Researcher: The target is a T9SS type A sorting domain-containing protein from Hymenobacter sp., possibly just one domain of it, and the binder is a nanobody.

Target sequence: VAGYLIPTRVLATQSQQQRDEMVELYPNPASTELTVRLPVSSKTPVQVSLLTVLGKTVQTTAIASGQLQQGAKLNLSDVANGLYIVQLRSSAGTFTKRVVIQH

Starting nanobody: QVQLQESGGGLVQAGGSLRLSCAASGRTGDIDYRGWYRQAPGKERELVATIDRSGRAIYADSVRGRFTIARDNAKNTVYLQMNSLNPEDTAVYYCNAIEFPYNSYDFDAYWGQGTQVTVSS

Computed backbone of the complex, before any changes:
């Protein structure tokens, strides 16, 4: 009888919850500026989008992973108050975090 | 599994006041935000006000100081007190409830049917 193998997912993969926990946003609530940090290496720039809870994309920009590792600043001066999702799309996967914007 | 029922809309003169109500029924224990959005003809639906579990409110800049959102947890009802109304406030007002599980990628939004508010000059 073949022996058990420890599930590869537990050893080799991250759940979406663990992935999203890698994203740091501050301050939250944010006003005119939001710092986004993601400690993940990516060979291509990471697409950073800000979406409303209605599903509308209000900003999109590409940010090098080195800048995200140190903390990249987003300008929110033209963004209305509300509930938003920050979405980071990289070669390593997609990361999301909610943020409240209030001026 | 959350049903929302709005009331209190109508026609009002500029400078007047209205109070909107939104009663919630069904499985409401996991709702994180309750609020109001509005949509004027030819415009996109926009936030008016939203309130979280702790009672912290967020207002659109255009209504701050004039509108107040309040929550009555015993009645499972959220109110929008609208004062100093002007014609730019004319819209269909939708109440809304948002549930964020610990994974914010998956959230649920529930909407009322909408109630018309018309402000005449």
């Amino acid at each position: 009888v073949a022996g058990y193998l420890i599930p590869t997912r537990v050893l080799a993969t991250q759940s979406q919850q663990q992935r999203d926990e890698m994203v740091e946003l501050y301050p939250n609530p944010a006003s005119t500026e939001l710092t986004v940090r993601l400690p993940v290496s990516s060979k291509t720039p990471v697409q950073v989008s800000l979406l409303t809870v209605l599903g509308k994309t209000v900003q999109t920009t590409a940010i090098a992973s080195g800048q995200l590792q140190q903390g990249a600043k987003l300008n929110l001066s033209d963004v209305a108050n509300g509930l938003y999702i920050v979405q980071l799309r990289s070669s390593a996967g997609t990361f999301t975090k909610r943020v409240v914007i209030q001026h | 599994q959350v049903q929302l029922q709005e009331s209190g809309g109508g026609l009002v003169q500029a400078g007047g006041s209205l109070r909107l109500s939104c009663a919630a029924s069904g499985r409401t224990g996991d709702i994180d935000y309750r609020g109001w959005y509005r949509q004027a003809p030819g415009k996109e639906r926009e936030l008016v006000a939203t309130i979280d579990r702790s009672g912290r409110a967020i207002y659109a800049d255009s209504v701050r100081g004039r509108f107040t959102i309040a929550r009555d947890n015993a009645k499972n009802t959220v109110y929008l007190q609208m004062n100093s109304l002007n014609p730019e406030d004319t819209a269909v007002y939708y109440c809304n409830a948002i549930e964020f599980p610990y994974n914010s990628y998956d959230f649920d939004a529930y909407w009322g049917q909408g109630t018309q508010v018309t402000v005449s000059s």

What is the site like?

Modeller: It consists mostly of strands and loops. Numbering each chain sequentially, without an antibody scheme, the target offers hydrophobic Val53, Leu54, Leu83, Ile85 and Val100, along with polar residues including Lys56, Asn81, Thr96 and Arg98. The nanobody meets it with all three CDRs and part of its framework. All structures and outcomes here are predictions, with no experimental measurements behind them.

Researcher: Call the best design so far the reference. What does the swap G29S in CDR1 do?

Modeller: It ranks about level with the start, which remains the reference. Neither glycine nor serine makes a lasting contact with the target here. Elsewhere, binder Tyr105 picks up target Gln16 and binder Ile58 loses target Asn81, with no evident net effect.

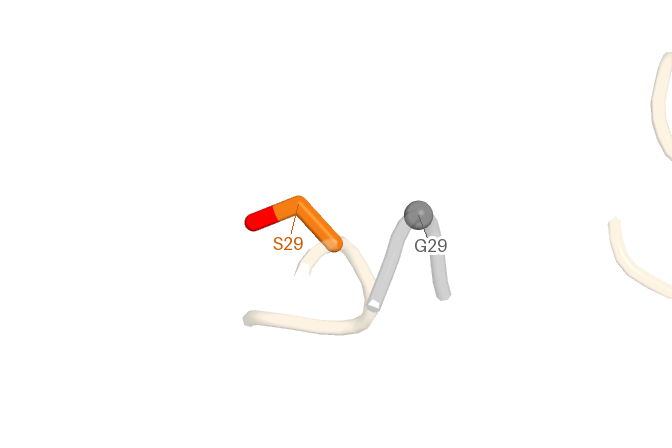
G29S is shown with no target residue near enough to draw; in close-ups, old side chains are gray, new ones orange and target residues blue. The close-ups each come from a single predicted structure, whose polar contacts are dashed; a bond that most other predictions lack is treated as absent in the text.

Researcher: What about Y33G/T50R/N103P, one swap in each CDR?

Modeller: That variant ranks far worse and cannot be placed reliably on the target. In the reference, binder Tyr33 and Thr50 rest against target Leu83, while binder Asn103 grazes target Gln16 and Asp20. Removing a ring and putting a bulky charge beside that leucine could spoil the packing, and proline could distort CDR3, but their effects can't be separated.

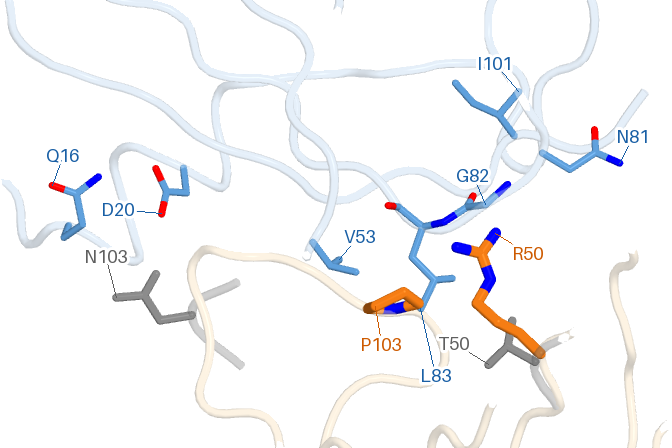
T50R and N103P are laid onto the earlier pose, near target Gln16, Asp20, Val53 and Leu83.

Researcher: And Y102F in CDR3?

Modeller: Predicted affinity is essentially unchanged, so the swap isn't kept. Binder Tyr102 lies against target Gln17; phenylalanine keeps that contact and adds target Thr13, while binder Tyr105 reaches target Gln16. The hydroxyl appears dispensable.

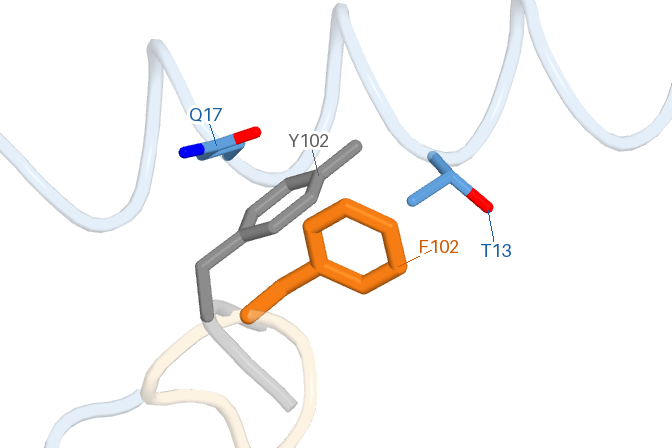
Y102F is shown with target Thr13 and Gln17.

Researcher: How does A109L, toward the end of CDR3, fare?

Modeller: It is predicted to bind better and becomes the reference. Alanine has no stable contact, whereas leucine just reaches target Val53 and Leu54. Binder framework Arg45 also settles against target Leu54. The longer side chain plausibly helps cover this hydrophobic loop, even though its own contact is light.

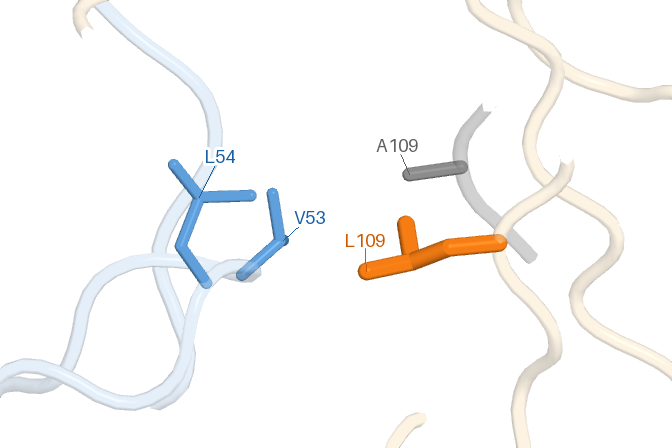
A109L is shown with target Val53 and Leu54.

Researcher: With Leu109 in place, what does Y105K do?

Modeller: The ranking hardly moves, and Tyr105 stays. This CDR3 tyrosine leans on target Thr96. Lysine does too, adding a backbone hydrogen bond to it, while binder Arg45 loses target Leu54. Lysine's long carbon stem may stand in for the ring.

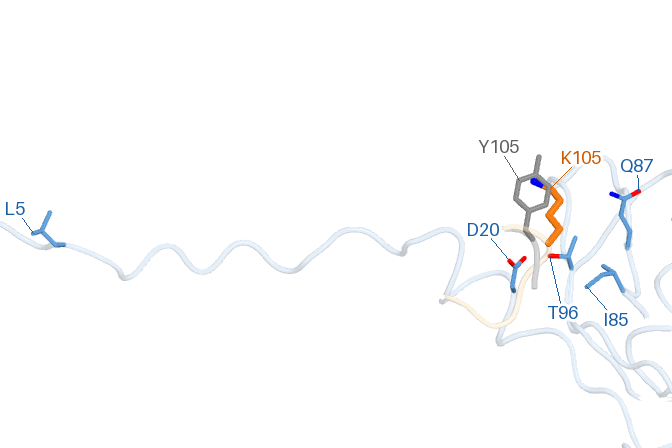
Y105K is shown among target Leu5, Asp20, Ile85, Gln87 and Thr96.

Researcher: What happens with P101R/Y102L/F107Y, all in CDR3?

Modeller: Predicted affinity is higher, and all three swaps join Leu109 in the reference. Binder Pro101 brushes target Arg9 and binder Tyr102 meets target Gln17, but neither replacement holds a contact. Binder Tyr107 keeps phenylalanine's packing against target Val53 and Ile85 and adds a hydrogen bond to the Val53 backbone. That bond is an attractive explanation, since tyrosine supplies a polar tip without giving up the ring, but no variant isolates it.

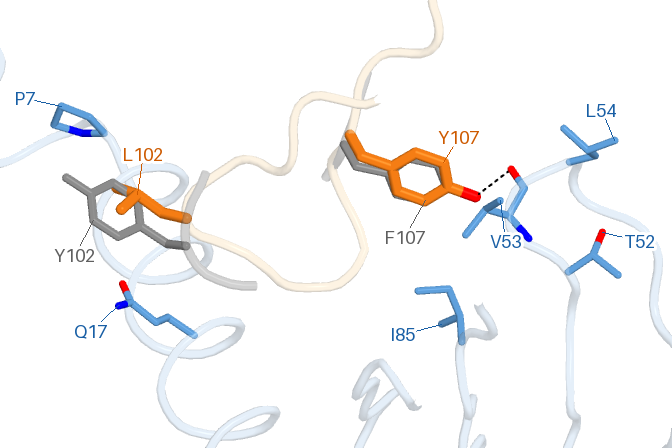
F107Y and Y102L are shown with target residues including Gln17, Val53, Leu54 and Ile85.

Researcher: How does S104T, in the same loop, compare?

Modeller: It ranks about the same and isn't adopted. Binder Ser104 touches target Lys97, whereas threonine has no consistent partner, so that contact seems to contribute little.

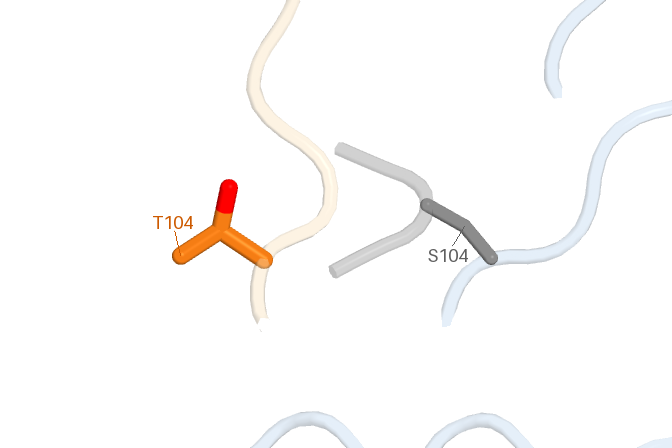
S104T is shown with the old binder laid onto the new pose and no target residue near enough to draw.

Researcher: And L109M?

Modeller: It is predicted to bind about as well, so leucine stays. Methionine sits more fully against target Val53 and Leu54, and binder Ala57 gains a backbone hydrogen bond to target Gln102, but binder Tyr107 loses target Ile85. Either sizeable hydrophobic side chain seems to suit this spot.

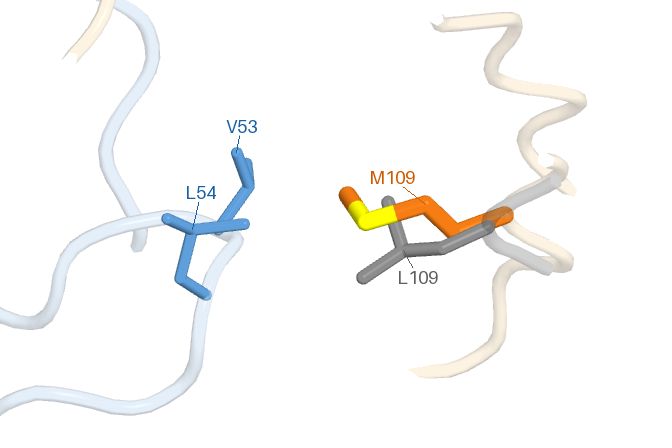
L109M is shown beside target Val53 and Leu54.

Researcher: What comes of Y33F/R56Y/N103T, spread over the three CDRs?

Modeller: Predicted affinity is much the same, and the reference stands. Binder Phe33 covers target Leu83 as tyrosine does. Where binder Arg56 only skims target Pro29, Tyr56 rests on it and hydrogen-bonds to target Gln102. Binder Thr103 contacts target Gln16 and Asp20, where asparagine merely grazes the latter. Binder residues 57 to 59 also engage target Gln102, though Ile58 leaves target Leu83. Extra contacts, then, need not improve a design.

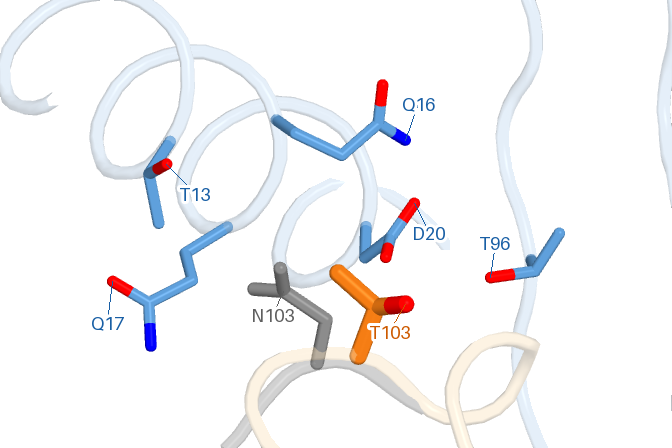
N103T is shown with target Thr13, Gln16, Gln17, Asp20 and Thr96.

Researcher: What about Y33R/Y59M/L109V?

Modeller: It ranks far worse, with no dependable binding pose. In the reference, binder Tyr33 covers target Leu83, Tyr59 in CDR2 makes a backbone hydrogen bond to target Asn81, and binder Leu109 brushes target Val53 and Leu54. Arginine is probably a poor partner for a leucine, and valine has less reach than the residue it replaces, but no single swap can be blamed.

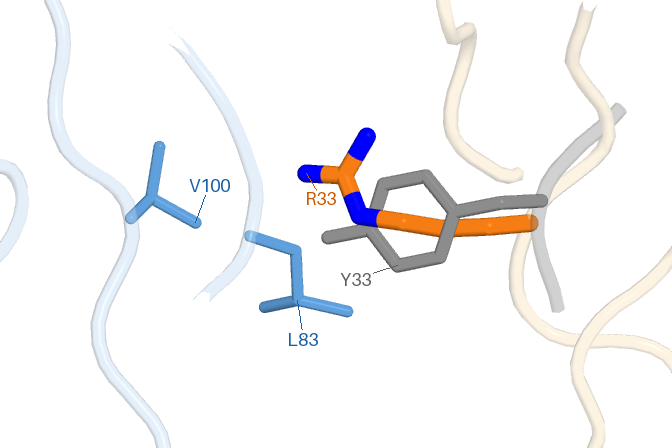
Y33R is shown with target Leu83 and Val100.

Researcher: What does L109G do alone?

Modeller: Predicted affinity is far lower. Glycine gives up the light contact with target Val53 and Leu54, and binder Ile58 loses target Leu83. Having no side chain probably leaves the hydrophobic loop less covered, and the added backbone freedom may loosen CDR3.

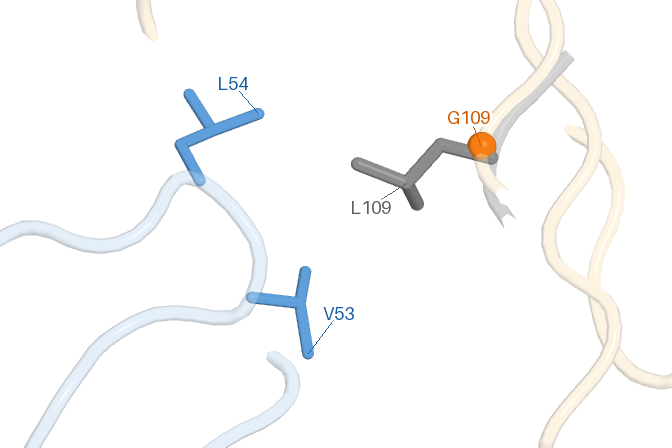
L109G is shown next to target Val53 and Leu54.

Researcher: And L109A, which restores the starting residue?

Modeller: It ranks worse, so Leu109 remains. Alanine also falls short of target Val53 and Leu54, and binder Ile58 again parts from target Leu83. The single swaps here suggest that hydrophobic reach matters: glycine does worst, alanine less badly, and leucine and methionine do about equally well.

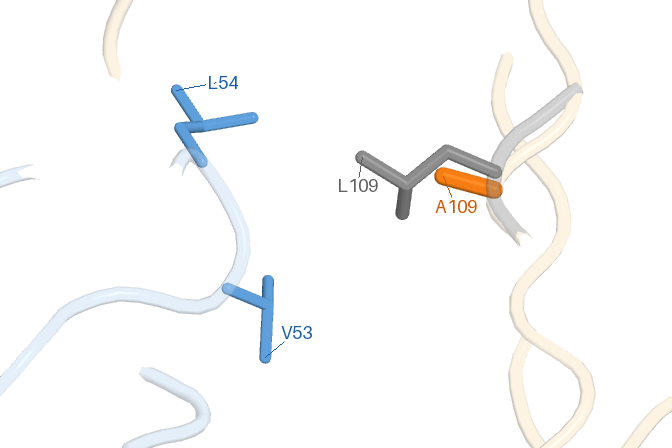
L109A is shown with target Val53 and Leu54.

Researcher: How does I58Y/S104K/Y105V, spanning CDR2 and CDR3, turn out?

Modeller: It is predicted to bind far worse, and the pose shifts. Binder Ile58 fits against target Asn81, Leu83 and Val100; tyrosine keeps only Val100 of these and meets target Pro29 and Gln102. Binder Lys104 trades serine's contact with target Lys97 for a glancing one with Arg98. Binder Val105 keeps target Thr96 and adds Ala12 and Asp20.

In the new pose, binder Gln3 and Tyr59 reach target Tyr4 and Gln102 respectively, but binder Arg101 comes close to target Arg9. Repulsion between positive charges and altered packing at position 58 could both contribute.

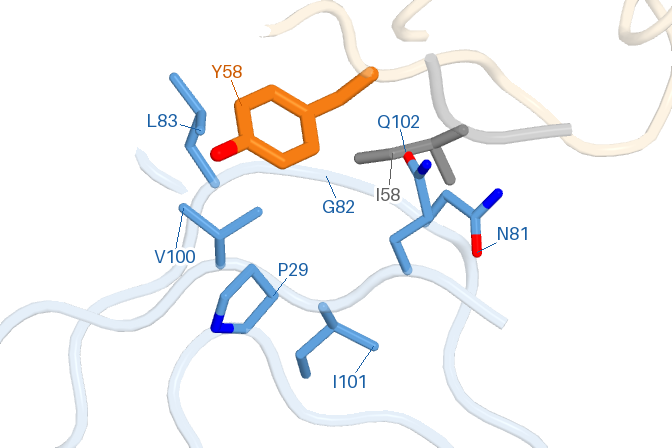
I58Y is shown with target residues including Pro29, Asn81, Leu83, Val100 and Gln102.

Researcher: What is the effect of Y107N?

Modeller: Predicted affinity is lower. Binder Tyr107 lies against target Val53 and Ile85 and hydrogen-bonds to the Val53 backbone, while asparagine only brushes target Ile85 and Arg98. It is polar but apparently too short for the job. Packing and hydrogen bond go together, so their separate worth remains open.

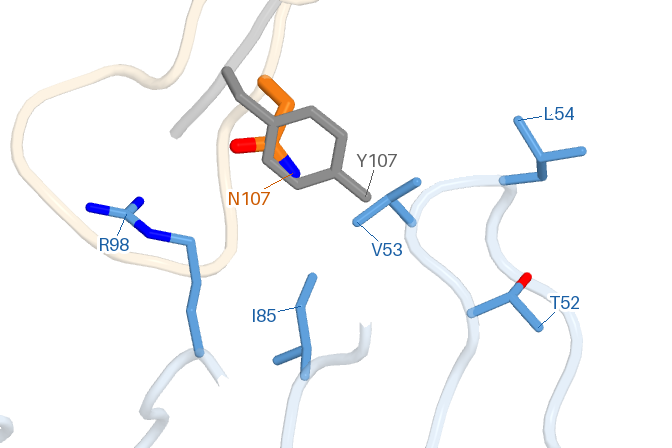
Y107N is shown with target Thr52, Val53, Leu54, Ile85 and Arg98.

Researcher: And I98F, near the start of CDR3?

Modeller: This variant ranks far worse. Binder Ile98 lightly touches target Val53 and Leu83. Phenylalanine presses against both, but binder Ile58 loses target Asn81 and Leu83. The larger ring may act as a wedge, gaining contact locally while holding CDR2 away.

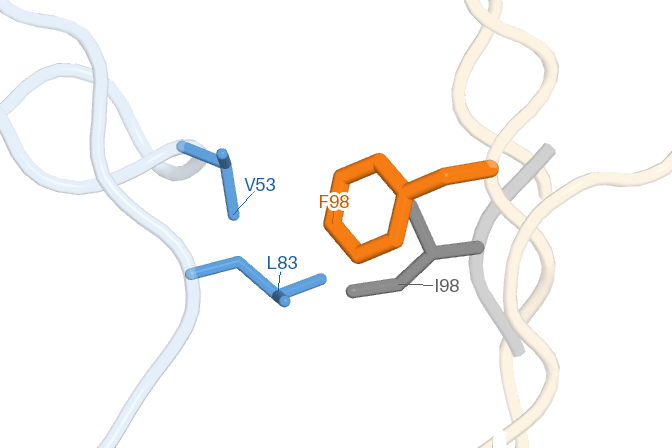
I98F is shown with target Val53 and Leu83.

Researcher: What about Y59F/F100V/S104Y, in CDR2 and CDR3?

Modeller: It is predicted to bind far worse. Binder Phe59 retains the backbone hydrogen bond to target Asn81, and binder Val100 still meets target Arg98. Binder Tyr104 loses serine's contact with target Lys97 and skims Thr96 and Arg98. These modest changes don't explain so large a drop. Valine lacks a flat ring to lay against arginine, but that is only a possible cause.

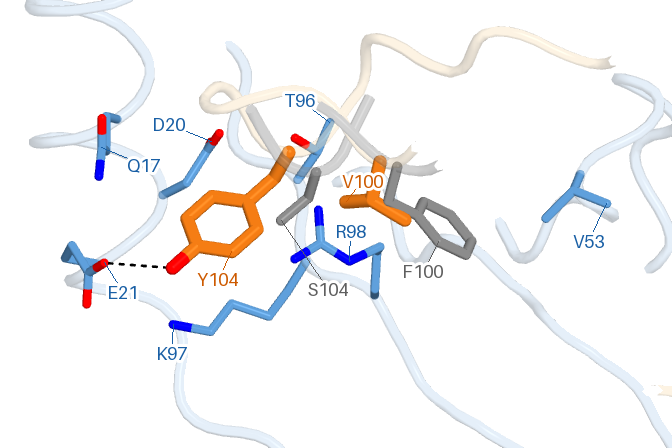
S104Y and F100V are shown with target residues including Asp20, Thr96, Lys97 and Arg98.

Researcher: How does R56K in CDR2 do?

Modeller: It ranks level with the reference and isn't kept. Binder Arg56 scarcely reaches target Pro29, and lysine keeps the charge without any lasting contact. The position looks peripheral.

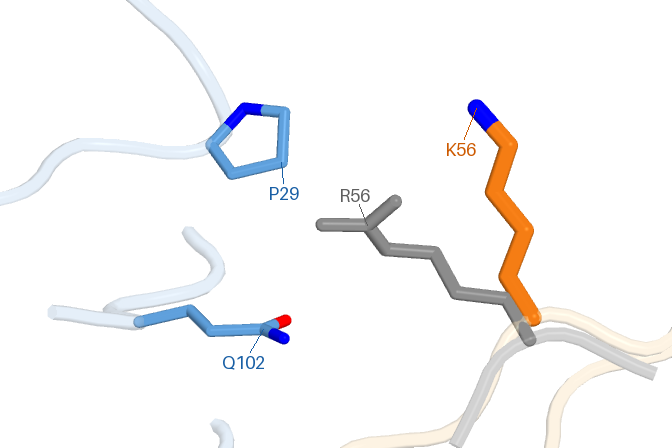
R56K is shown with target Pro29 and Gln102.

Researcher: Which design is best overall?

Modeller: The one carrying P101R/Y102L/F107Y/A109L. It ranks far better than the start, and its interface is predicted with confidence.

Its sequence: QVQLQESGGGLVQAGGSLRLSCAASGRTGDIDYRGWYRQAPGKERELVATIDRSGRAIYADSVRGRFTIARDNAKNTVYLQMNSLNPEDTAVYYCNAIEFRLNSYDYDLYWGQGTQVTVSS

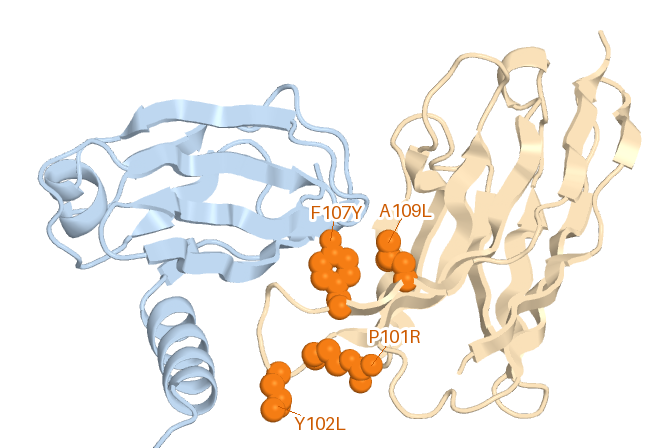
The whole final complex is shown with the target pale blue, the binder pale orange and side chains that differ from the start as orange spheres.

Researcher: So what does this target want from a binder?

Modeller: The predictions favor well-fitted cover for its hydrophobic residues. Around target Val53 and Leu54, that means leucine or methionine at binder position 109 and an aromatic ring at 107, where tyrosine can also bond to the target backbone. Around target Leu83, they favor isoleucine over phenylalanine at binder position 98. An aromatic at 33 and isoleucine at 58 also look preferable, as does binder Phe100 against target Arg98, though that evidence comes from combined swaps.

The modelled interface also uses framework residues that no variant changes. Binder Tyr37, Arg45 and Trp111 surround target Leu54, binder Glu44 forms a salt bridge with target Lys56, and binder Arg64 bonds to the backbone of target His103. Binder Asp61 hydrogen-bonds to target Asn81, alongside the backbone bond from Tyr59 in CDR2.

Binder positions 29, 56, 102, 104 and 105 tolerate the single swaps tried, without gain. The predictions argue against shrinking 107 or 109, putting a bulky ring at 98 and, less certainly, removing the ring at 33 or bringing positive charge near target Leu83 or the target's arginines.